User: The target is an IS30 family transposase from Candidatus Microthrix sp., possibly just one domain of it.

Target sequence: MSAIGHWEGELIIGARNQSAALTLVERSSGLQLAYQLPNDYQADRVIEVLVRWLQDTPAEMCQSLTWDRGTEMAHWEVLANGWGLPVFFCDPHAPWQRPKNENSNRQLRFWFPKGTDLRDYSQADYDHACGVLNAQPRRQYGLQSAGERYAGALACADR

Starting minibinder: MVTLVAKSIPLHDGDEFNGYLYFASVAKSSEPKPTPEDKEIVRDNNRKHRFKSKEEAKATFESLGFEVEIE

Predicted complex (target, then binder):
Amino acid sequence: MSAIGHWEGELIIGARNQSAALTLVERSSGLQLAYQLPNDYQADRVIEVLVRWLQDTPAEMCQSLTWDRGTEMAHWEVLANGWGLPVFFCDPHAPWQRPKNENSNRQLRFWFPKGTDLRDYSQADYDHACGVLNAQPRRQYGLQSAGERYAGALACADR
Amino acid sequence: MVTLVAKSIPLHDGDEFNGYLYFASVAKSSEPKPTPEDKEIVRDNNRKHRFKSKEEAKATFESLGFEVEIE
């Protein structure tokens, strides 16, 4: 298991580019989170969600955030300067840097299909889908789930 | 003395305005530059406190040895 607290983030986009959900994956565990963006997905809304995520996430799990790119991250410096979270943007020539994010987002699409308006799903809908995905036993992790790996890694961070 | 800026972010419950989150951020122009320990103190206090105003955030971080400007 690699170092904990390194997250990959991006937006998944709904029908006709009118809506989005914010997705985060913790690299070492594979833990998946998703957040509603009820009105729009401009930078002001994205930073509000990310700051709430930072406040809800234990400090030991907040070591870095890698984002693919986009104007939605225009306020990234708030995370660095207020919460000490370094933000990195993907090199488009290095797709291997985000293999966990690609797989997790494909699984989310079974719950939230392309062509739907992502504002129509509630945060409880996103939490339920992520809860199911995070509870799945994974053969590559000796049948541990991402949720179990995340909790175990966090419990060991203080030792 | 490291300089911070007290800031706010509007919070929403769906479309409805639901108050502000108040916090302090390291100023880009700070001299001296913050150490890693300074950044941890700022982060930890933004996490720990539910400030009720920029002025409350300013007072708290000034008590910790920072110079704080209001945005």

Reply: Every structure and binding outcome discussed here is a computational prediction, not a measurement.

User: The first mutant is I9L/E31G. The binder's Ile9, in the first strand, rests against target Glu48 and Val51, while its loop residue Glu31 has no consistent contact. What happens?

Reply: It scores far below the starting design. Leu9 touches the same residues and Gly31 stays out of contact, so the contacts don't explain the drop.

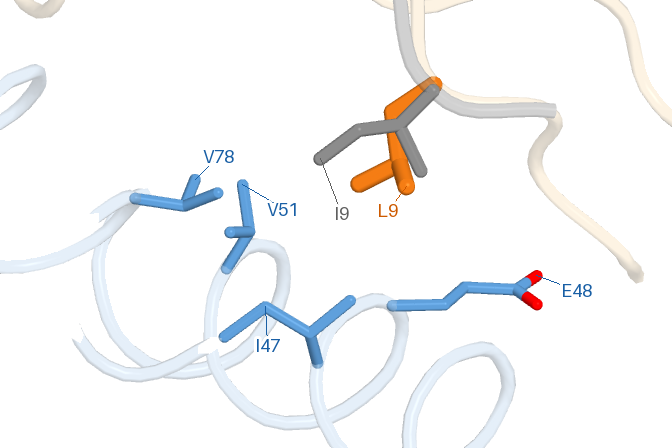
I9L near target Ile47, Glu48, Val51 and Val78, with the old side chain gray, the new one orange and target residues blue. These views use one predicted model apiece and draw its polar contacts as dashes; only those that persist from model to model count as bonds in the text.

User: What about R43I/R50N? Binder Arg43, in the first helix, lies against target Trp83, and binder Arg50, in a loop, grazes target Gln55.

Reply: The pair is expected to hurt badly, and no reliable binding arrangement emerges. Branched isoleucine may cover the tryptophan ring less well than a long arginine, but either substitution could be responsible.

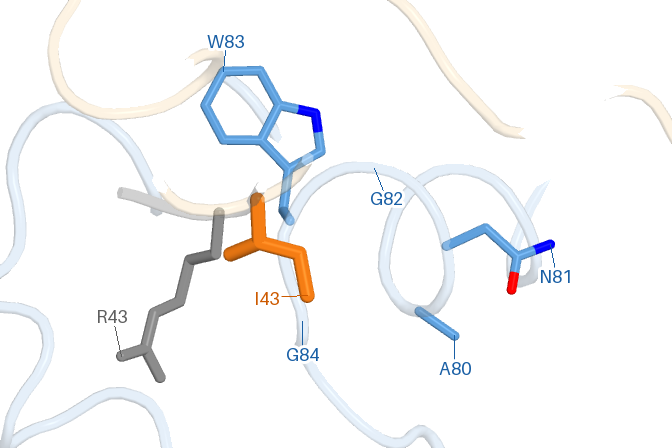
R43I beside target Asn81, Gly82, Trp83 and Gly84.

User: And L11Y/K28Y? Binder Leu11, in the first strand, touches target Arg52, and binder Lys28, in a loop, forms a salt bridge with target Glu77.

Reply: The modelled interaction gets much weaker. The tyrosines touch the same partners, but the salt bridge is gone, and binder His12 no longer rests against target Arg45. Losing the charge pair is a plausible contributor.

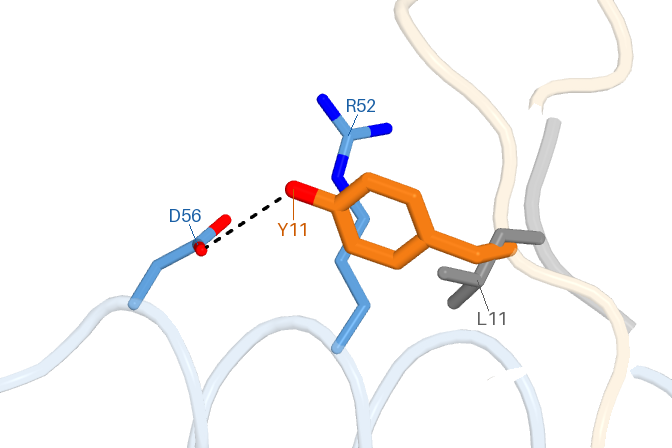
L11Y near target Arg52 and Asp56, with the old binder superimposed on the new pose.

User: What does L11R do alone, replacing that leucine against target Arg52?

Reply: It is expected to enhance affinity and becomes the running best. Binder Arg11 gives up the Arg52 contact and hydrogen-bonds to target Gln55, while binder Ile9 loses touch with target Glu48. A long hydrogen-bond donor probably suits this polar stretch of target helix better than leucine.

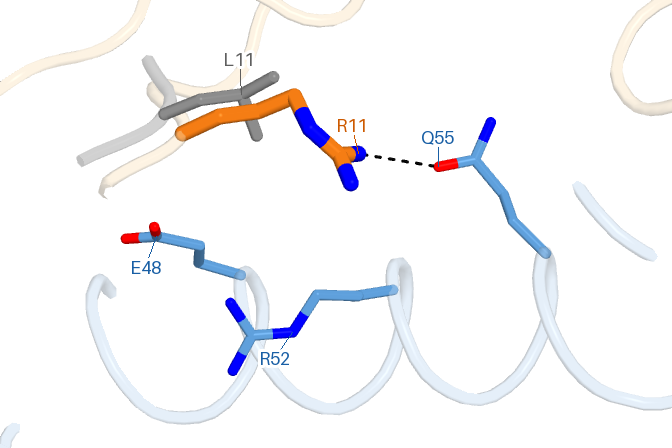
L11R with target Glu48, Arg52 and Gln55.

User: On that background, consider H12A/N46T. Binder His12, in the first strand, touches and hydrogen-bonds to target Arg45 and Glu48. Binder Asn46, in the first helix, hydrogen-bonds to the backbone of target Gly82 and leans on Trp83.

Reply: This mutant scores far below the running best and cannot be placed confidently on the target. Alanine has no side-chain hydrogen bonds to offer, and threonine may not reach as asparagine does, though their effects can't be separated.

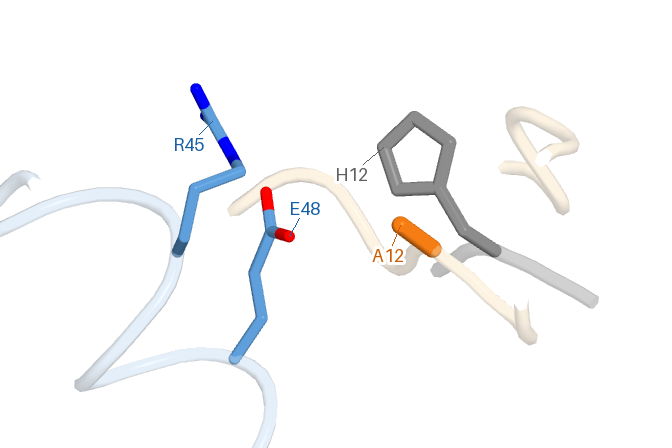
H12A facing target Arg45 and Glu48.

User: How about R11K/N46V? That changes the binder's arginine bonded to target Gln55 and its asparagine at target Gly82 and Trp83.

Reply: Affinity is expected to fall sharply, again without a trustworthy pose. Valine's side chain cannot hydrogen-bond to Gly82. Both Asn46 replacements put a beta-branched residue in a helix, a possible shared cost, but neither comes alone.

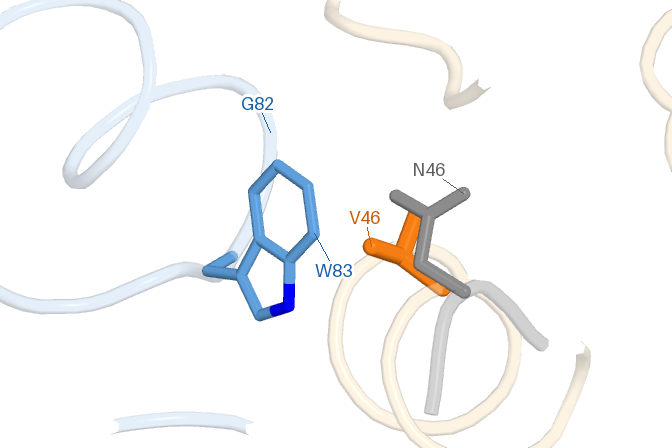
N46V beside target Gly82 and Trp83.

User: Next is K28Y/R47W. Binder Lys28 pairs with target Glu77. Binder Arg47, in the first helix, hydrogen-bonds to the backbone of target Leu54 and Thr57 and touches Ala59 and Trp83.

Reply: The modelled interaction becomes far weaker. Trp47 keeps those contacts and adds packing with target Leu54 and Cys62, and binder Ile9 regains target Glu48. However, Tyr28 has no lasting partner and binder His12 loses target Arg45. The extra packing apparently doesn't make up for what is lost.

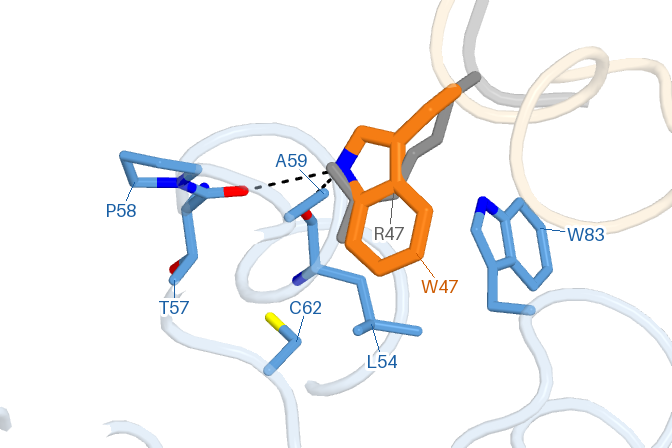
R47W among target Leu54, Thr57, Pro58, Ala59, Cys62 and Trp83.

User: What of P10K/V42I? Binder Pro10, in the first strand, brushes target Glu48, and binder Val42, in the first helix, sits against target Gly82.

Reply: It scores about level with the running best, which stays. Lys10 only skims Glu48, Ile42 lightly touches target Asn81 and Gly82, and binder Ile9 regains Glu48. These marginal contacts may matter little, or the effects may cancel.

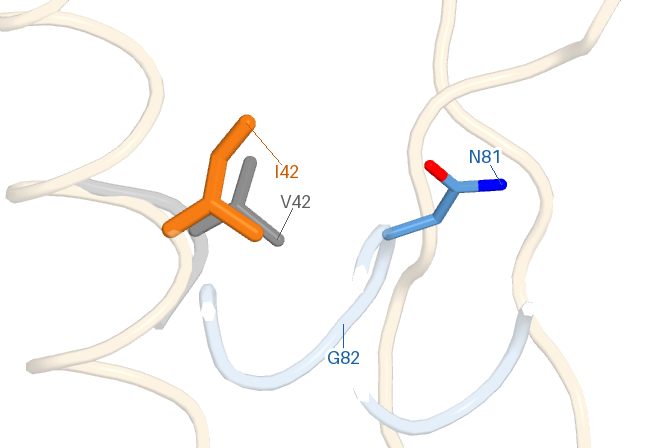
V42I next to target Asn81 and Gly82.

User: And F17G? Binder Phe17, in the second strand, has no consistent contact with the target.

Reply: It is expected to hurt. Gly17 makes no contact either, but the first strand's contacts rearrange. Binder Ile9 and Pro10 meet target Glu48, and binder Arg11 meets target Arg52, while binder His12 loses target Arg45 and its backbone bond to Glu48. The phenylalanine may support the sheet that positions His12.

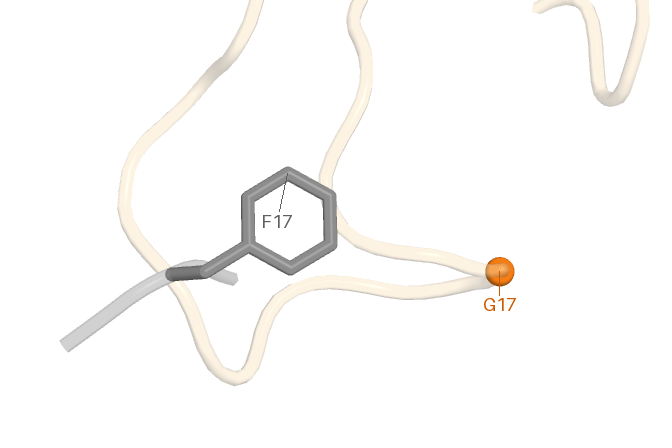
F17G with the old binder superimposed on the new pose and no target residue close enough to draw.

User: What about D15K/R50Q, both in binder loops? Asp15 just reaches target Pro38 and Asn39, and Arg50 grazes target Gln55.

Reply: The modelled interaction gets stronger, making this the running best. Lys15 settles against Pro38, while Gln50 has no regular partner. Lysine's long nonpolar stem may suit the proline ring, but the gain belongs to the pair.

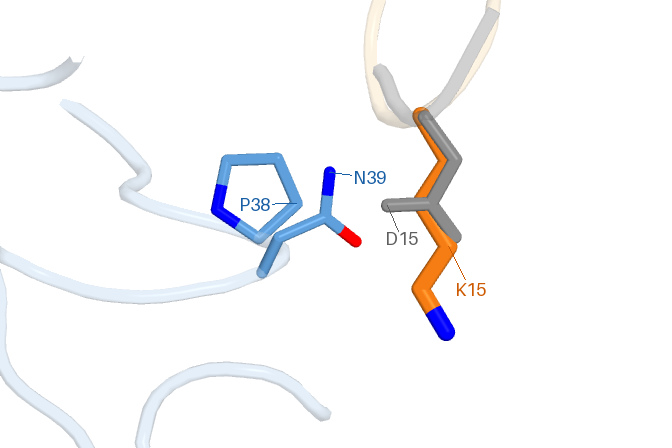
D15K near target Pro38 and Asn39.

User: Building on that, how does K7L/V42H fare? Binder Lys7, in the first strand, skims target Val78, and binder Val42 now only brushes target Asn81 and Gly82.

Reply: It is expected to reduce affinity greatly. Leu7 is out of contact, His42 presses against Gly82, and the binder shifts. Its His12 loses packing with target Glu48 and a backbone bond to Arg52, and its Leu21 leaves target Gln55. The bulkier histidine may nudge the binder aside, though K7L could contribute.

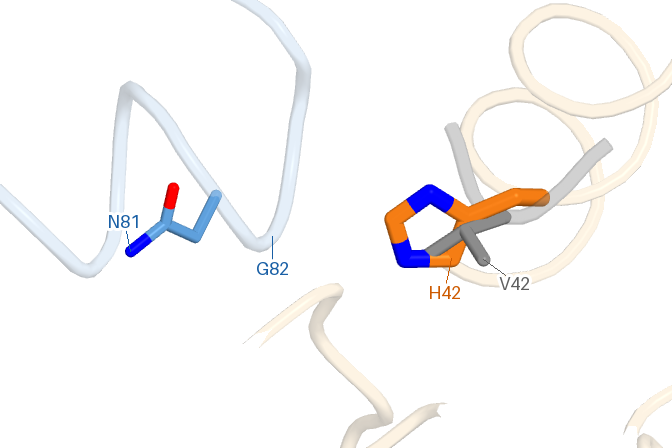
V42H beside target Asn81 and Gly82.

User: What does R47H do? Binder Arg47 currently bonds to the backbone of target Leu54 and Thr57 and rests on Ala59.

Reply: It scores far below the running best. His47 keeps these contacts and adds target Trp83, but binder Leu21 loses Trp83 and binder Lys28 stops packing with target Glu77. As with tryptophan, keeping the hydrogen bonds isn't enough, so arginine's reach or charge probably matters.

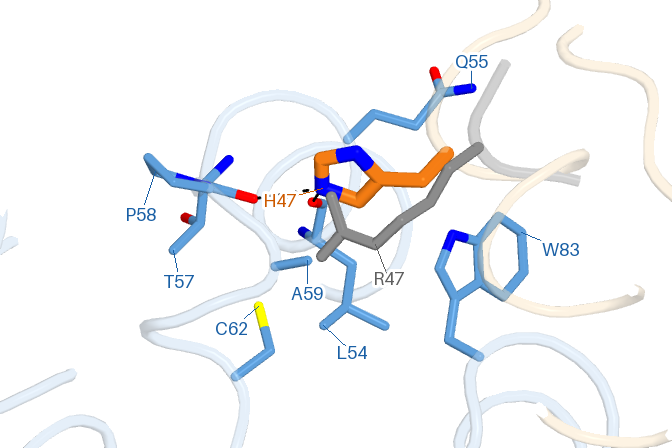
R47H near target Leu54, Thr57, Ala59 and Trp83.

User: And R43Q, at the binder arginine lying against target Trp83?

Reply: The modelled interaction weakens a great deal. Gln43 still touches Trp83, and binder Arg11 recovers a lapsed hydrogen bond to target Gln55, but binder Leu21 loses Trp83. Arginine may offer a cation–π interaction with the ring that neither glutamine nor isoleucine can.

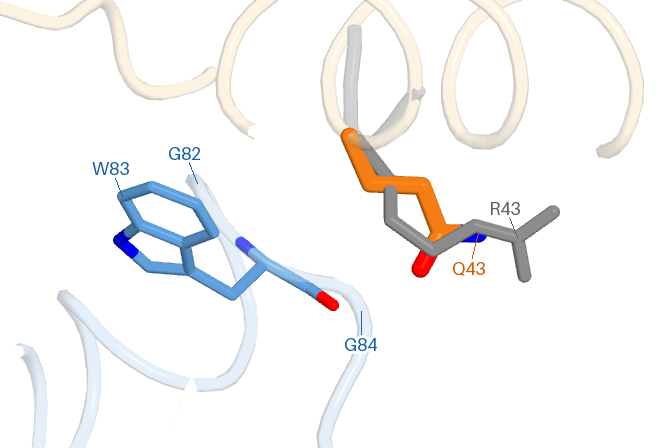
R43Q with target Gly82, Trp83 and Gly84.

User: How about P10G, where the binder's proline brushes target Glu48?

Reply: It is expected to hurt substantially. Gly10 brushes Glu48 too, and binder Lys28 loses its packing with target Glu77. The local contacts don't explain this. Since lysine was tolerated here alongside V42I, glycine's flexibility is a likelier cause than a strict need for proline.

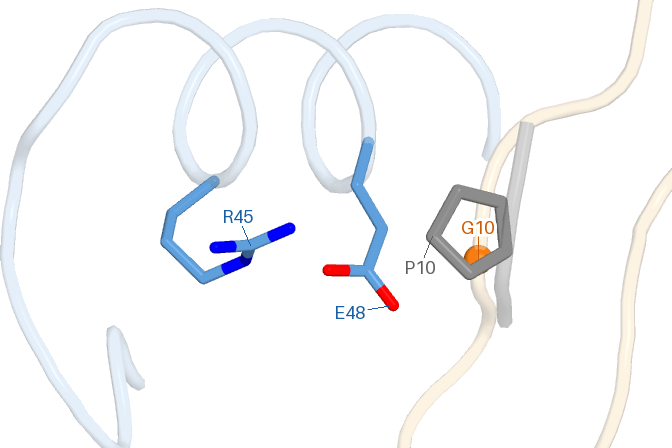
P10G near target Arg45 and Glu48.

User: Next is K7G/H12Y. Binder Lys7 skims target Val78. Binder His12 touches target Glu48, hydrogen-bonds to it, and has backbone hydrogen bonds with Glu48 and Arg52.

Reply: Affinity is expected to drop. Gly7 has no contact, and Tyr12 lies against target Arg45 without those hydrogen bonds. Their loss is a likely cause, although glycine may also loosen the strand.

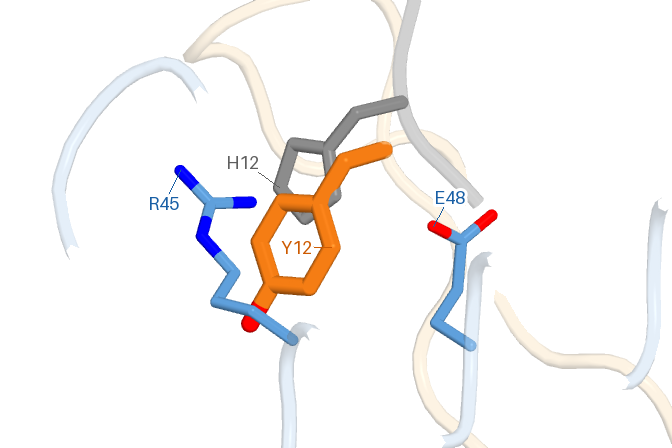
H12Y facing target Arg45 and Glu48.

User: What about R47I, replacing the binder arginine that reaches target Leu54, Thr57 and Ala59?

Reply: This mutant scores far below the running best. Ile47 contacts only target Trp83. Its short, nonpolar side chain cannot donate hydrogen bonds to the target backbone, which probably adds to the cost of losing arginine.

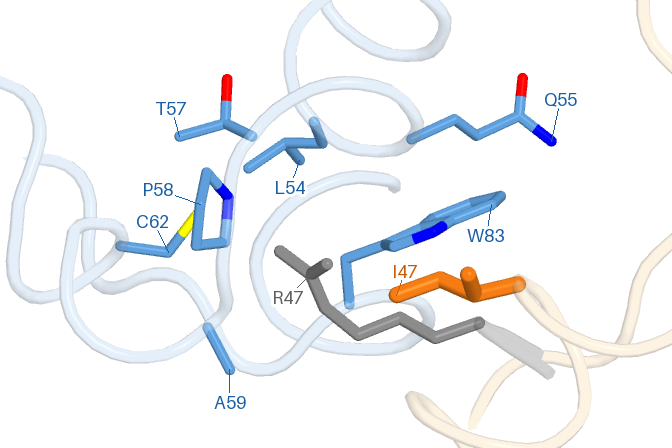
R47I near target Leu54, Thr57, Ala59 and Trp83.

User: And P10L/A24G? Binder Pro10 grazes target Glu48, and binder Ala24, in the second strand, lightly touches target Asn81 and Gly82.

Reply: The pair is expected to hurt severely, and the predicted placement is unreliable. Glycine might destabilize the strand that meets Asn81, but the leucine cannot be ruled out.

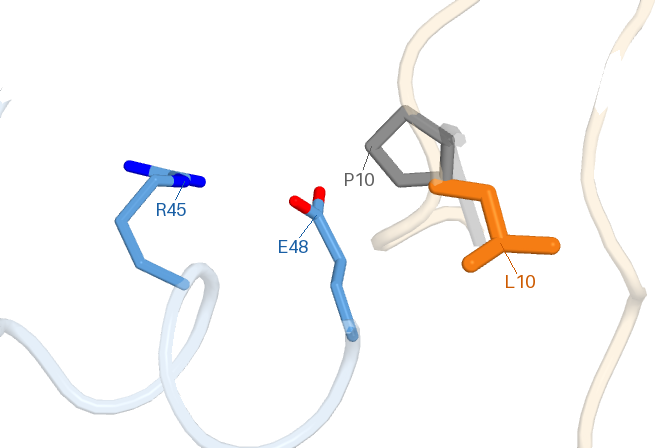
P10L beside target Arg45 and Glu48.

User: What happens with S25Q/V26I, in the binder's second strand? Ser25 rests against target Asn81, and Val26 forms a backbone-to-backbone hydrogen bond with it.

Reply: The modelled interaction strengthens, and this becomes the running best. Gln25 and Ile26 keep the same contacts, while binder His12 loses its backbone bond to target Arg52. The contacts don't account for the gain, though the larger side chains may fit more snugly or steady the strand.

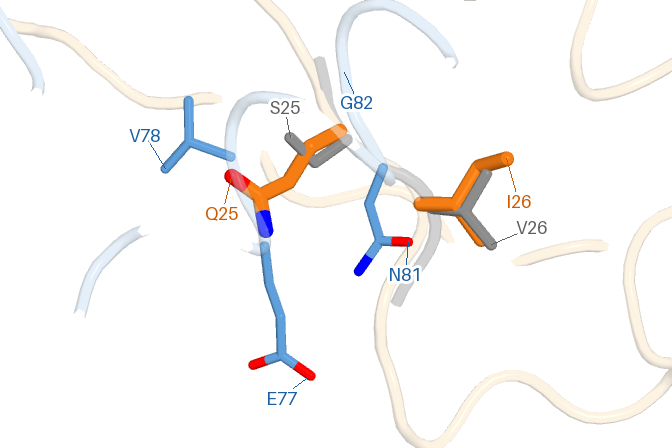
S25Q/V26I near target Glu77, Val78, Asn81 and Gly82.

User: Which design is best overall?

Reply: The one carrying L11R/D15K/S25Q/V26I/R50Q. It scores far above the start, and its interface is predicted with confidence.

Final sequence: MVTLVAKSIPRHDGKEFNGYLYFAQIAKSSEPKPTPEDKEIVRDNNRKHQFKSKEEAKATFESLGFEVEIE

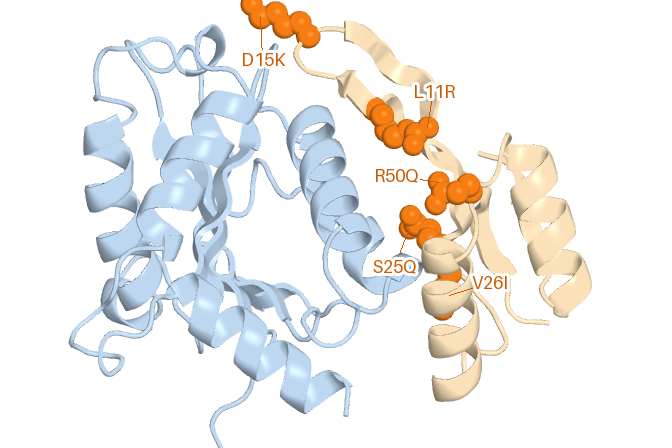
The whole final complex, with the target pale blue, the binder pale orange and the side chains that differ from the start as orange spheres.

User: So what does this target want from a binder?

Reply: The predictions favor surrounding target Trp83 with the binder's hydrophobic Leu21 and Phe23, plus Arg43 and Asn46. Binder Ile9 and Leu21 cover target Val51, and Phe23 covers target Val78. Leu21 and Phe23 are never varied, so their importance is inferred from contacts.

Around this patch, the predictions favor hydrogen bonds to the target's backbone: binder Arg47 to Leu54 and Thr57, binder Asn46 to Gly82, and the main chain of binder Ile26 to Asn81. Single substitutions support arginine at both 43 and 47. With less direct evidence, they favor binder His12 bonding to target Glu48 and binder Lys28 pairing with target Glu77.

The predicted gains come at the edges, from Arg11, Lys15 with Gln50, and Gln25 with Ile26, although Arg11 and Lys15 are not among the final model's steady contacts. The predictions argue against putting glycine in the binder's strands, shortening its arginines at 43 and 47, or trading its polar anchors for rings or branched side chains, even when these add packing.